# Substitutions in a minibinder against a plant CC-NBS-LRR protein

The surface covered by this binder is mostly helical, with exposed leucine and isoleucine side chains bordered by charged residues, several of them arginines. It belongs to a CC-NBS-LRR class disease resistance protein from flowering plants (Pentapetalae), and the sequence used may represent a single domain.

Target sequence: MVNLVKLEFDALDIFGDNYLSWVLDAKIHLRANGLEQTIVDGNNASPEENANAMIFLRRHIHEALKSEYVVVDEPLVLWKALGERYDHQRMVTLPRARYEWTHLRFQDFKTVSEYNSPMHRITSLMRLCGENISEEDMLEKNSEHFSCFKCPPSAAIQT

Starting minibinder, 78 residues: SEEAFLKMELSEEDFENMVDMYDQRIEDVENAPDPDSPEGAITKLINMLFKKAVKAAFKLGVKTVGELEDFVADLMFN

Folding the sequences together gives this model.
């Protein structure tokens, strides 16, 4: 019965192939333990909080990364360094998403439903890469757009 | 109204249905003719990330639609 616990949080791999998933998992665990501020600019985290966050982060990165960053003792410094090293998904994924956004046209689809699926995917991807897509921008592009997340299936049926 | 919608409480069943929705979207990609296409891989990643965020929201005591939107937005897009 050990497998259930391990599947929650994989270590950051040396090539950063799981960087976005790792970032989300790390944030969730830090938040659950009251340590999320340790990776936020301008925080007032205590030395104990920083130490606990460092222990946690080091445990969840590849051994080679532990060695490379062995002298780093602040979680915010480590967090920013890993971001600069691995957040190249912004460099590749964002230009592709922007291209797809610019070329997404309602007239290319037979139904509104067929249009909404790529719209949601593209906007989610752009937002995930740090692009600031407002609800107004989404409404301007497609007036019927609500993410499935904002309208849970049971709630949407009842309203 | 949208304000009334944002204040609606989410049941455990609502969270389970959202997780099932994300799982179904991932499965649909895996059953498509070219599941490993760049488009398919991106779709699976996005839905997996939202699934993780929704499960975390449930575990951390998120109660309303509005709280869920804020939680997920802060976690994923901050």
């Amino acid at each position: 019965m050990v497998n259930l616990v391990k599947l929650e949080f994989d270590a950051l791999d040396i090539f950063g192939d799981n960087y976005l998933s790792w970032v989300l998992d790390a944030k969730i665990h830090l938040r659950a333990n009251g340590l999320e501020q340790t990776i936020v600019d301008g925080n007032n985290a205590s030395p104990e909080e920083n130490a606990n966050a460092m222990i946690f982060l080091r445990r969840h990165i590849h051994e080679a990364l532990k060695s490379e960053y062995v002298v780093v003792d602040e979680p915010l410094v480590l967090w920013k360094a890993l971001g600069e090293r691995y957040d190249h998904q912004r460099m590749v994924t964002l230009p592709r998403a922007r291209y797809e956004w610019t070329h997404l046209r309602f007239q290319d689809f037979k139904t509104v439903s067929e249009y909404n699926s790529p719209m949601h995917r593209i906007t989610s991807l752009m937002r995930l890469c740090g692009e600031n897509i407002s609800e107004e921008d989404m409404l301007e592009k497609n007036s019927e757009h609500f993410s499935c997340f904002k309208c849970p299936p049971s709630a949407a049926i009842q309203t | 109204s949208e304000e009334a919608f944002l204040k609606m409480e989410l049941s455990e069943e609502d969270f389970e249905n959202m997780v099932d929705m994300y799982d179904q979207r991932i499965e649909d990609v895996e059953n498509a003719p070219d599941p490993d296409s760049p488009e398919g891989a991106i779709t699976k990643l996005i839905n997996m990330l939202f699934k993780k965020a929704v499960k975390a929201a449930f575990k951390l005591g998120v109660k309303t639609v509005g709280e869920l939107e804020d939680f997920v937005a802060d976690l994923m897009f901050n």

Nothing here was measured in an experiment: all structures and effects on binding were predicted by computation.

In the starting model, the binder met the target mainly through its third and fourth helices, which lay against the target helix bearing Leu24, Ile28 and Arg31 and the one bearing Leu125, Arg127 and Leu128. Each candidate carried one substitution, chosen by a script, and was compared with the working design, meaning the best sequence up to that point.

## Leu49Gln

With Leu49Gln, predicted binding was much weaker. Leu49, in binder helix 3, had rested against the target's Ser21, Leu24 and Leu128, whereas the glutamine variant could not be placed reliably on the target. A polar amide probably paid a price for leaving water to sit between leucines, which offer no side-chain hydrogen bonds in return.

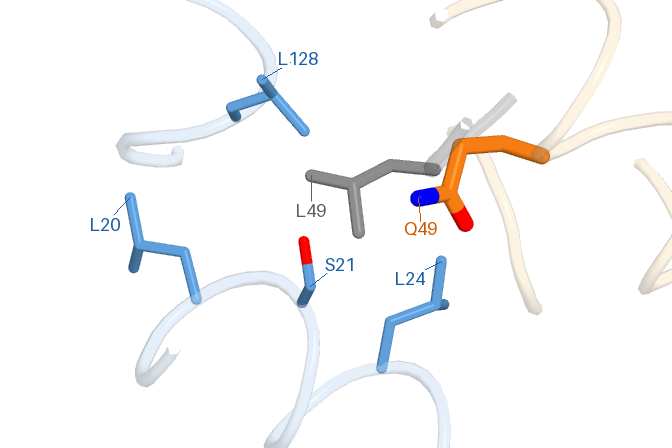
Leu49Gln is shown with the old side chain in gray, the new one in orange, and target residues Leu20, Ser21, Leu24 and Leu128 in blue. The close-ups each come from a single predicted structure, whose polar contacts are dashed; the text follows the consensus of the predictions, so the two can differ.

## Met76Trp

Met76Trp was predicted to be harmless but offered no gain, and it was not kept. Met76, in binder helix 4, had only grazed the target's Leu24 and Leu128. Tryptophan instead met target Leu94 and Ala97, with the binder in a different orientation, so the similar outcome was no evidence that a large ring fitted the original arrangement.

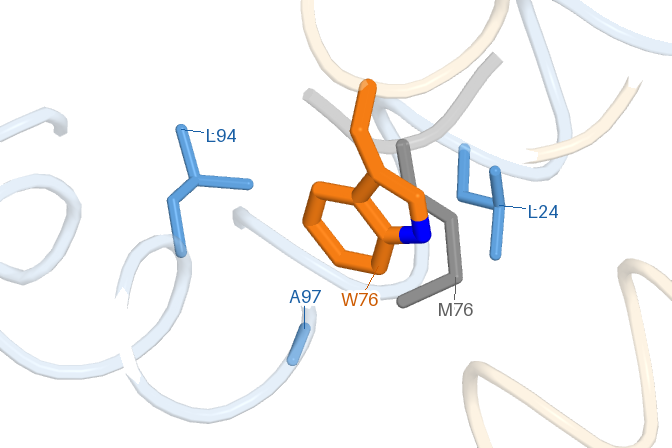
Met76Trp is shown near target Leu24, Leu94 and Ala97, with the old binder superimposed on the new pose.

## Met76Tyr

Computed binding went down sharply with Met76Tyr. The light contact of methionine with target Leu24 and Leu128 gave way to a model with no dependable binding arrangement. The contacts did not explain why tyrosine fared so much worse than the larger tryptophan.

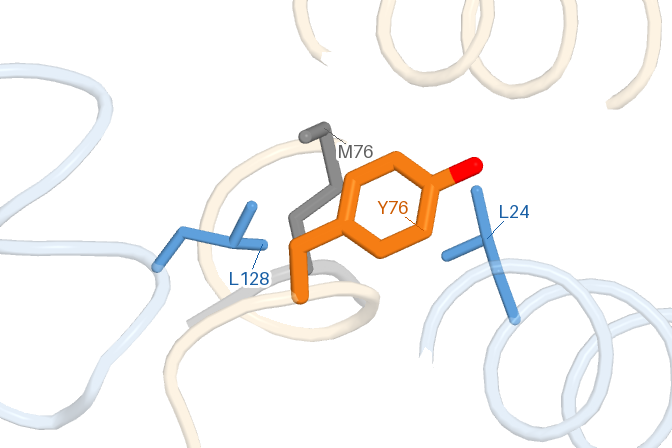
Met76Tyr is overlaid on the earlier pose beside target Leu24 and Leu128.

## Leu75Glu

Leu75Glu was expected to reduce affinity greatly. From binder helix 4, leucine had nestled among the target's Leu24, Lys27, Ile28 and Arg31; with glutamate, the binder's position became uncertain. Although the two basic neighbors might seem to invite an acid, their long hydrocarbon stems can also line a nonpolar site, and that was probably their role here.

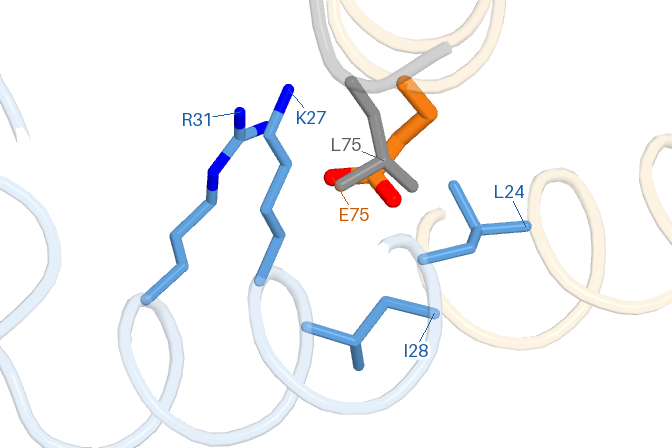
Leu75Glu is overlaid on the earlier pose among target Leu24, Lys27, Ile28 and Arg31.

## Leu75Phe

The Leu75Phe candidate was predicted to bind far more weakly. No convincing complex emerged to replace leucine's fit against target Leu24, Lys27, Ile28 and Arg31. Since phenylalanine is also hydrophobic, the site appeared to select for shape too, preferring a compact, branched side chain to a broad ring.

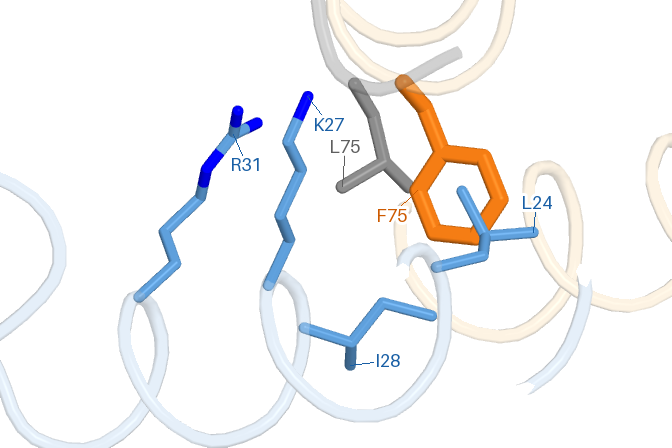
Leu75Phe appears on the earlier pose with target Leu24, Lys27, Ile28 and Arg31.

## Lys52His

Lys52His was predicted to be very harmful. Lys52, in binder helix 3, had lain against target Leu24 and Asp25 and formed a salt bridge with the aspartate. The variant had no well-defined placement. Histidine is shorter and mostly uncharged at neutral pH, so it probably supplied neither the reach nor the charge.

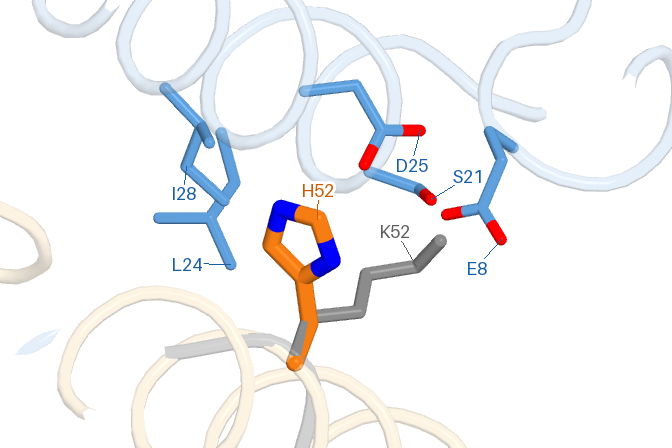
Lys52His is superimposed on the earlier pose near target Ser21, Leu24, Asp25 and Ile28.

## Phe77Lys

Predicted binding was weaker with Phe77Lys, and the starting sequence remained the working design. Phe77, at the end of binder helix 4, had leaned on the target's Arg127 and Leu128, while the lysine variant could not be positioned with confidence. Losing the aromatic surface and putting a positive charge near an arginine may both have contributed.

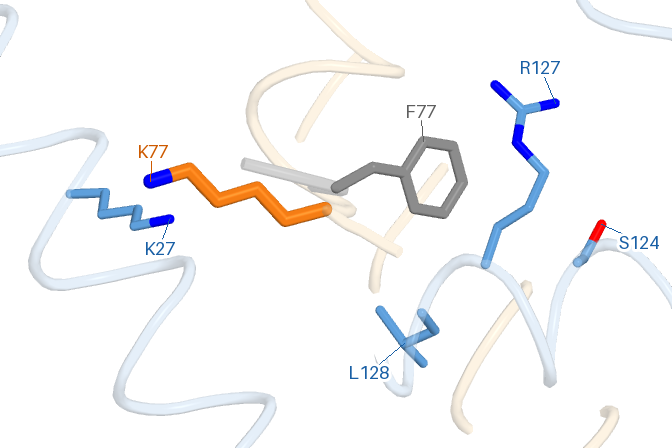
Phe77Lys is overlaid on the earlier pose with target Lys27, Ser124, Arg127 and Leu128.

## Leu60Phe

Leu60Phe made predicted binding much stronger, and this candidate became the working design. Both side chains, late in binder helix 3, touched target Arg31 and Ala32, though a flat ring may cover an arginine more effectively.

The binder also shifted. Its helix 2 residues Glu12, Phe15 and Glu16 gained contact with target Leu4, its Asp74 no longer sat near the like-charged target Glu36, and its Leu75 lost contact with target Arg31. The benefit may therefore have come as much from this repositioning as from the ring's own contacts.

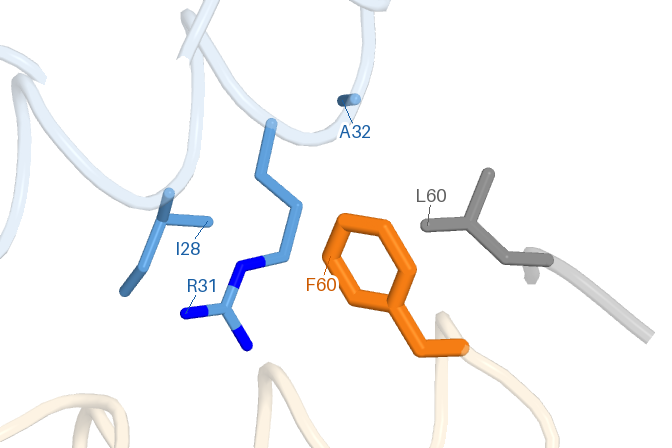
Leu60Phe is shown beside target Ile28, Arg31 and Ala32.

## Ala56Leu

Adding Ala56Leu to the new working design sent computed binding far down. The methyl group of Ala56, in binder helix 3, had sat against target Ile28, and the leucine variant yielded no trustworthy complex. An interface alanine often marks a close approach between helices, and a larger side chain likely wedged them apart.

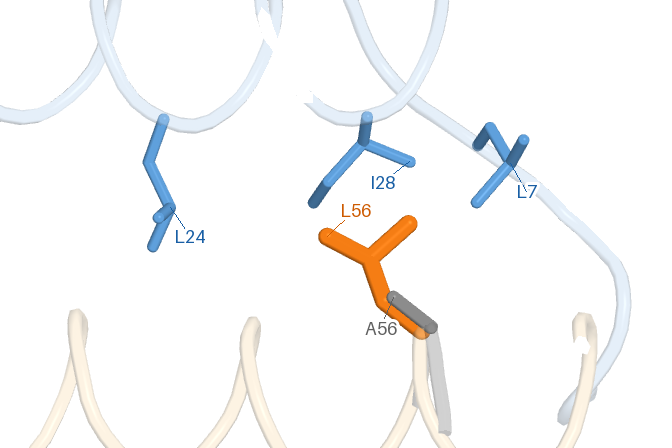
Ala56Leu is overlaid on the earlier pose near target Leu7, Leu24 and Ile28.

## Leu75Tyr

Leu75Tyr was expected to reduce affinity severely. In the working design, binder Leu75 still touched target Leu24 and Ile28; with tyrosine, the binding arrangement was unresolved. Together with the glutamate and phenylalanine results, this suggested a snug nonpolar site that accepted neither a charge nor an aromatic ring.

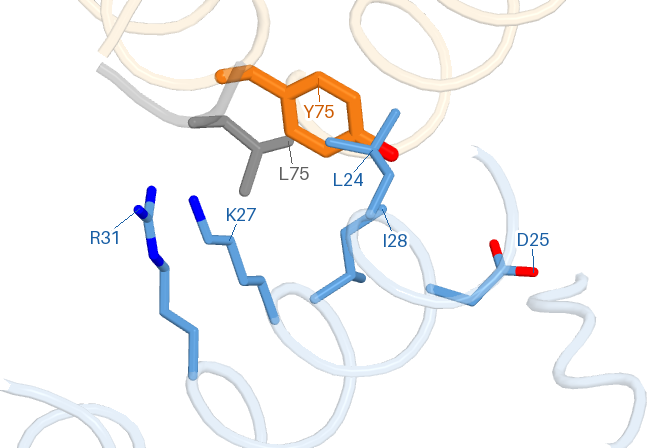
Leu75Tyr appears on the earlier pose among target Leu24, Asp25, Lys27, Ile28 and Arg31.

## Lys52His alongside Phe60

Lys52His, now made in the Phe60 background, again left predicted binding far weaker. The binder's lysine had retained its contact with target Leu24 and its salt bridge to Asp25, and the histidine variant once more lacked a reliable placement. The gains from Phe60 apparently could not make up for those interactions.

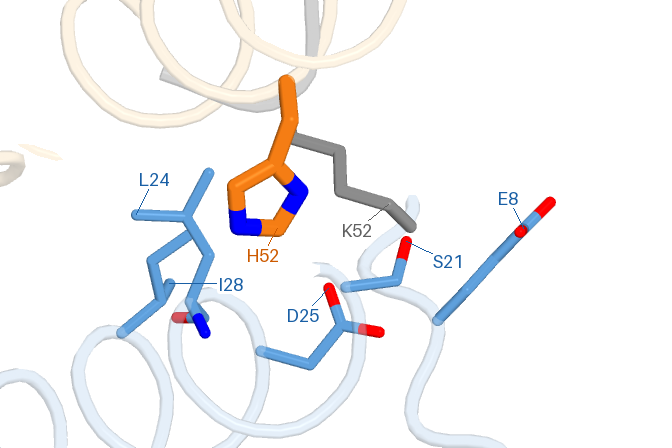
Lys52His is overlaid on the earlier design's pose near target Glu8, Leu24, Asp25 and Ile28.

## Ala73Asp

The Ala73Asp candidate was predicted to bind more tightly and was carried forward as the working design. Alanine, in binder helix 4, had made no consistent target contact, whereas aspartate formed a salt bridge with target Arg127. Binder Glu16 also picked up target Val2. The likeliest source of the gain was the new charge pair, obtained without giving up an existing contact.

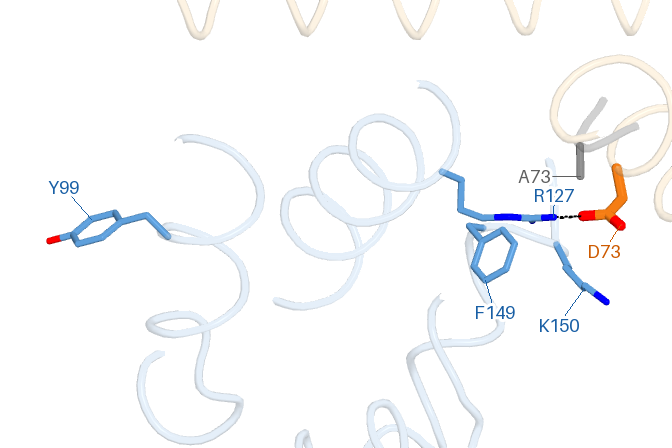
Ala73Asp is shown with target Tyr99, Arg127, Phe149 and Lys150.

## Met21Trp

Met21Trp left computed binding essentially unchanged and was not adopted. Methionine, in binder helix 2, had no lasting contact with the target, but tryptophan reached its Ser117, Pro153 and Ala156. Binder Met18, Thr43 and Glu69 also met target Ile157, Arg121 and Cys151, respectively. Why the added contacts brought no benefit was unclear.

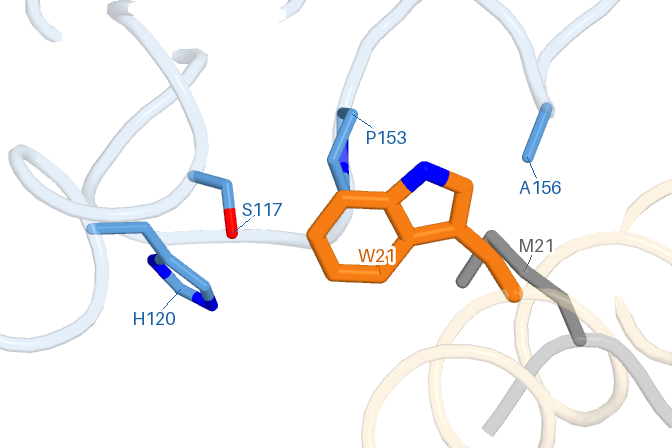
Met21Trp is shown near target Ser117, His120, Pro153 and Ala156.

## Phe5His

Phe5His was predicted to be harmless, with no advantage, so phenylalanine stayed. This binder helix 1 position had touched target Lys150 and Cys151 in the starting model, but by now neither phenylalanine nor histidine engaged the target steadily, which may explain the tolerance. Elsewhere, binder Glu39 gained a salt bridge to target Arg96, and binder Glu16 let go of target Val2.

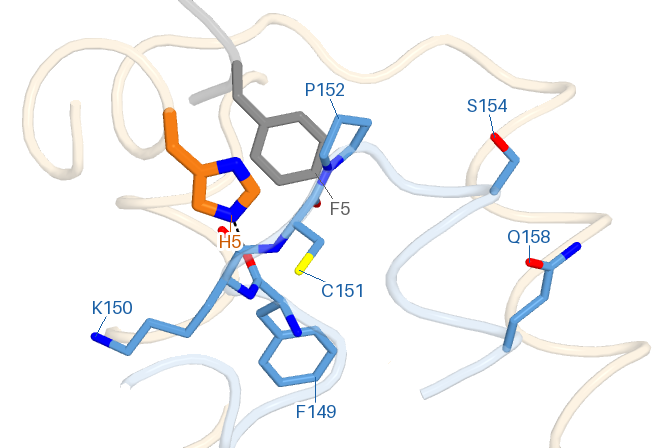
Phe5His is shown with target Phe149, Lys150, Cys151 and Pro152.

## Leu49Phe

With Leu49Phe, the binder was predicted to bind much more weakly. Leucine had contacted target Leu20, Ser21, Leu24 and Leu128; phenylalanine kept all but Leu128, and the binder moved. Its Ile42, Ile46 and Phe50 lost target Leu125, Ser124 and His120, respectively, and new contacts with target Arg96 and Phe109 did not compensate. The ring probably pried helix 3 from its seat. Taken with the glutamine result, this pointed to a need for both nonpolar character and moderate size.

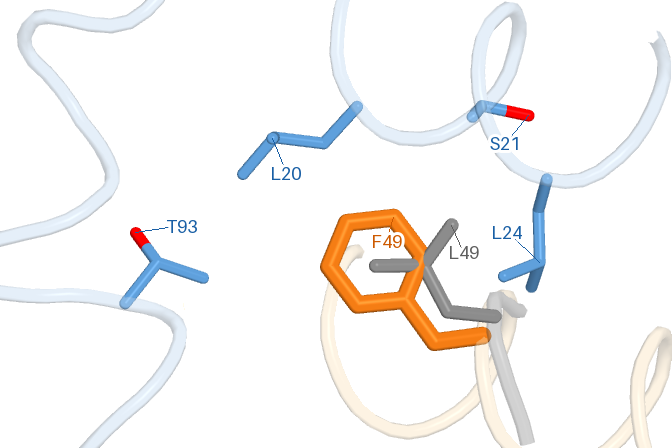
Leu49Phe is shown near target Leu20, Ser21, Leu24 and Thr93, with the old binder superimposed on the new pose.

## Ile42Glu

Ile42Glu was expected to enhance affinity, and it joined the working design. Isoleucine, early in binder helix 3, had rested on target Arg121 and Leu125. Glutamate preserved that packing and added salt bridges to target Arg96 and Arg121. These apparently outweighed its closeness to the negatively charged target Glu100 and a lost contact between binder Leu49 and target Leu128. A glutamate can serve both purposes, packing through its methylene groups while its tip pairs with arginines.

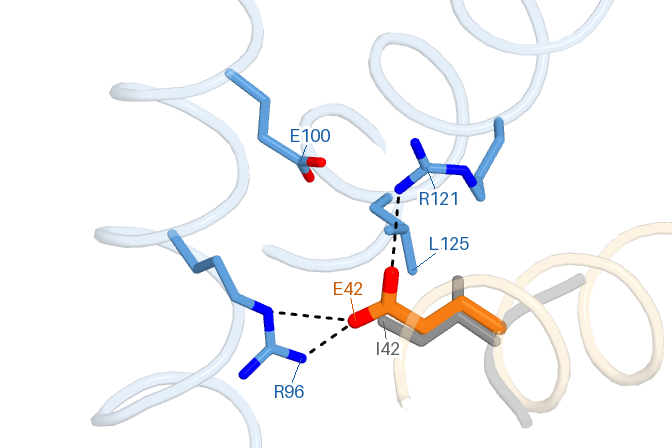
Ile42Glu is shown among target Arg96, Glu100, Arg121 and Leu125.

## Glu42Trp

Computed binding went down with Glu42Trp, so glutamate was retained. Tryptophan lay against target Leu20, Gln89, Thr93 and Leu125 and hydrogen-bonded to Thr93, but it gave up the salt bridges to Arg96 and Arg121. Even with binder Glu39 now pairing with target Arg96, matching charges at position 42 seemed to be worth more than added bulk.

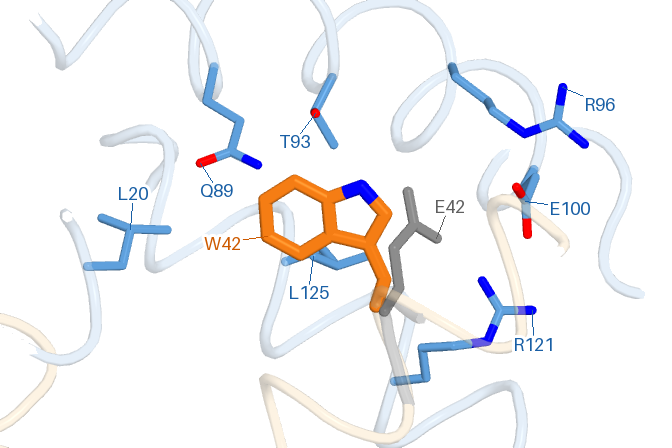
Glu42Trp is shown with target Leu20, Gln89, Thr93, Arg96, Arg121 and Leu125.

## The resulting design

The best design overall combined Ile42Glu, Leu60Phe and Ala73Asp. Its predicted binding was far stronger than that of the start, and its interface was modelled with confidence.

Final sequence: SEEAFLKMELSEEDFENMVDMYDQRIEDVENAPDPDSPEGAETKLINMLFKKAVKAAFKFGVKTVGELEDFVDDLMFN

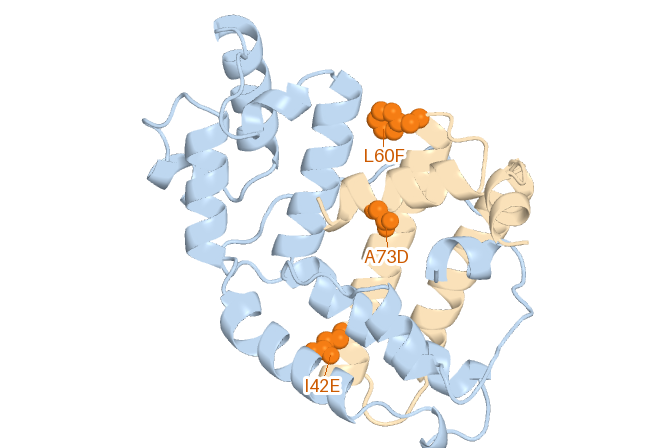
The final complex is shown with the target in pale blue, the binder in pale orange, and the side chains that differ from the start as orange spheres.

## What this target wants from a binder

The predictions favored a closely fitted nonpolar center over target Leu24 and Ile28, with leucine at binder positions 49 and 75 and a small alanine at 56. Aromatic rings suited position 60, against target Arg31 and Ala32, and position 77, against target Arg127 and Leu128.

Around that center, they favored complementary charges: binder Lys52 facing target Asp25, binder Asp73 facing target Arg127, and binder Glu42 facing target Arg96 and Arg121.

Tryptophan at binder position 21 or 76 and histidine at 5 brought no predicted gain. The models argued against polar or aromatic replacements at 49 and 75, extra bulk at 56, histidine at 52, tyrosine at 76, lysine at 77, and trading the acid at 42 for tryptophan.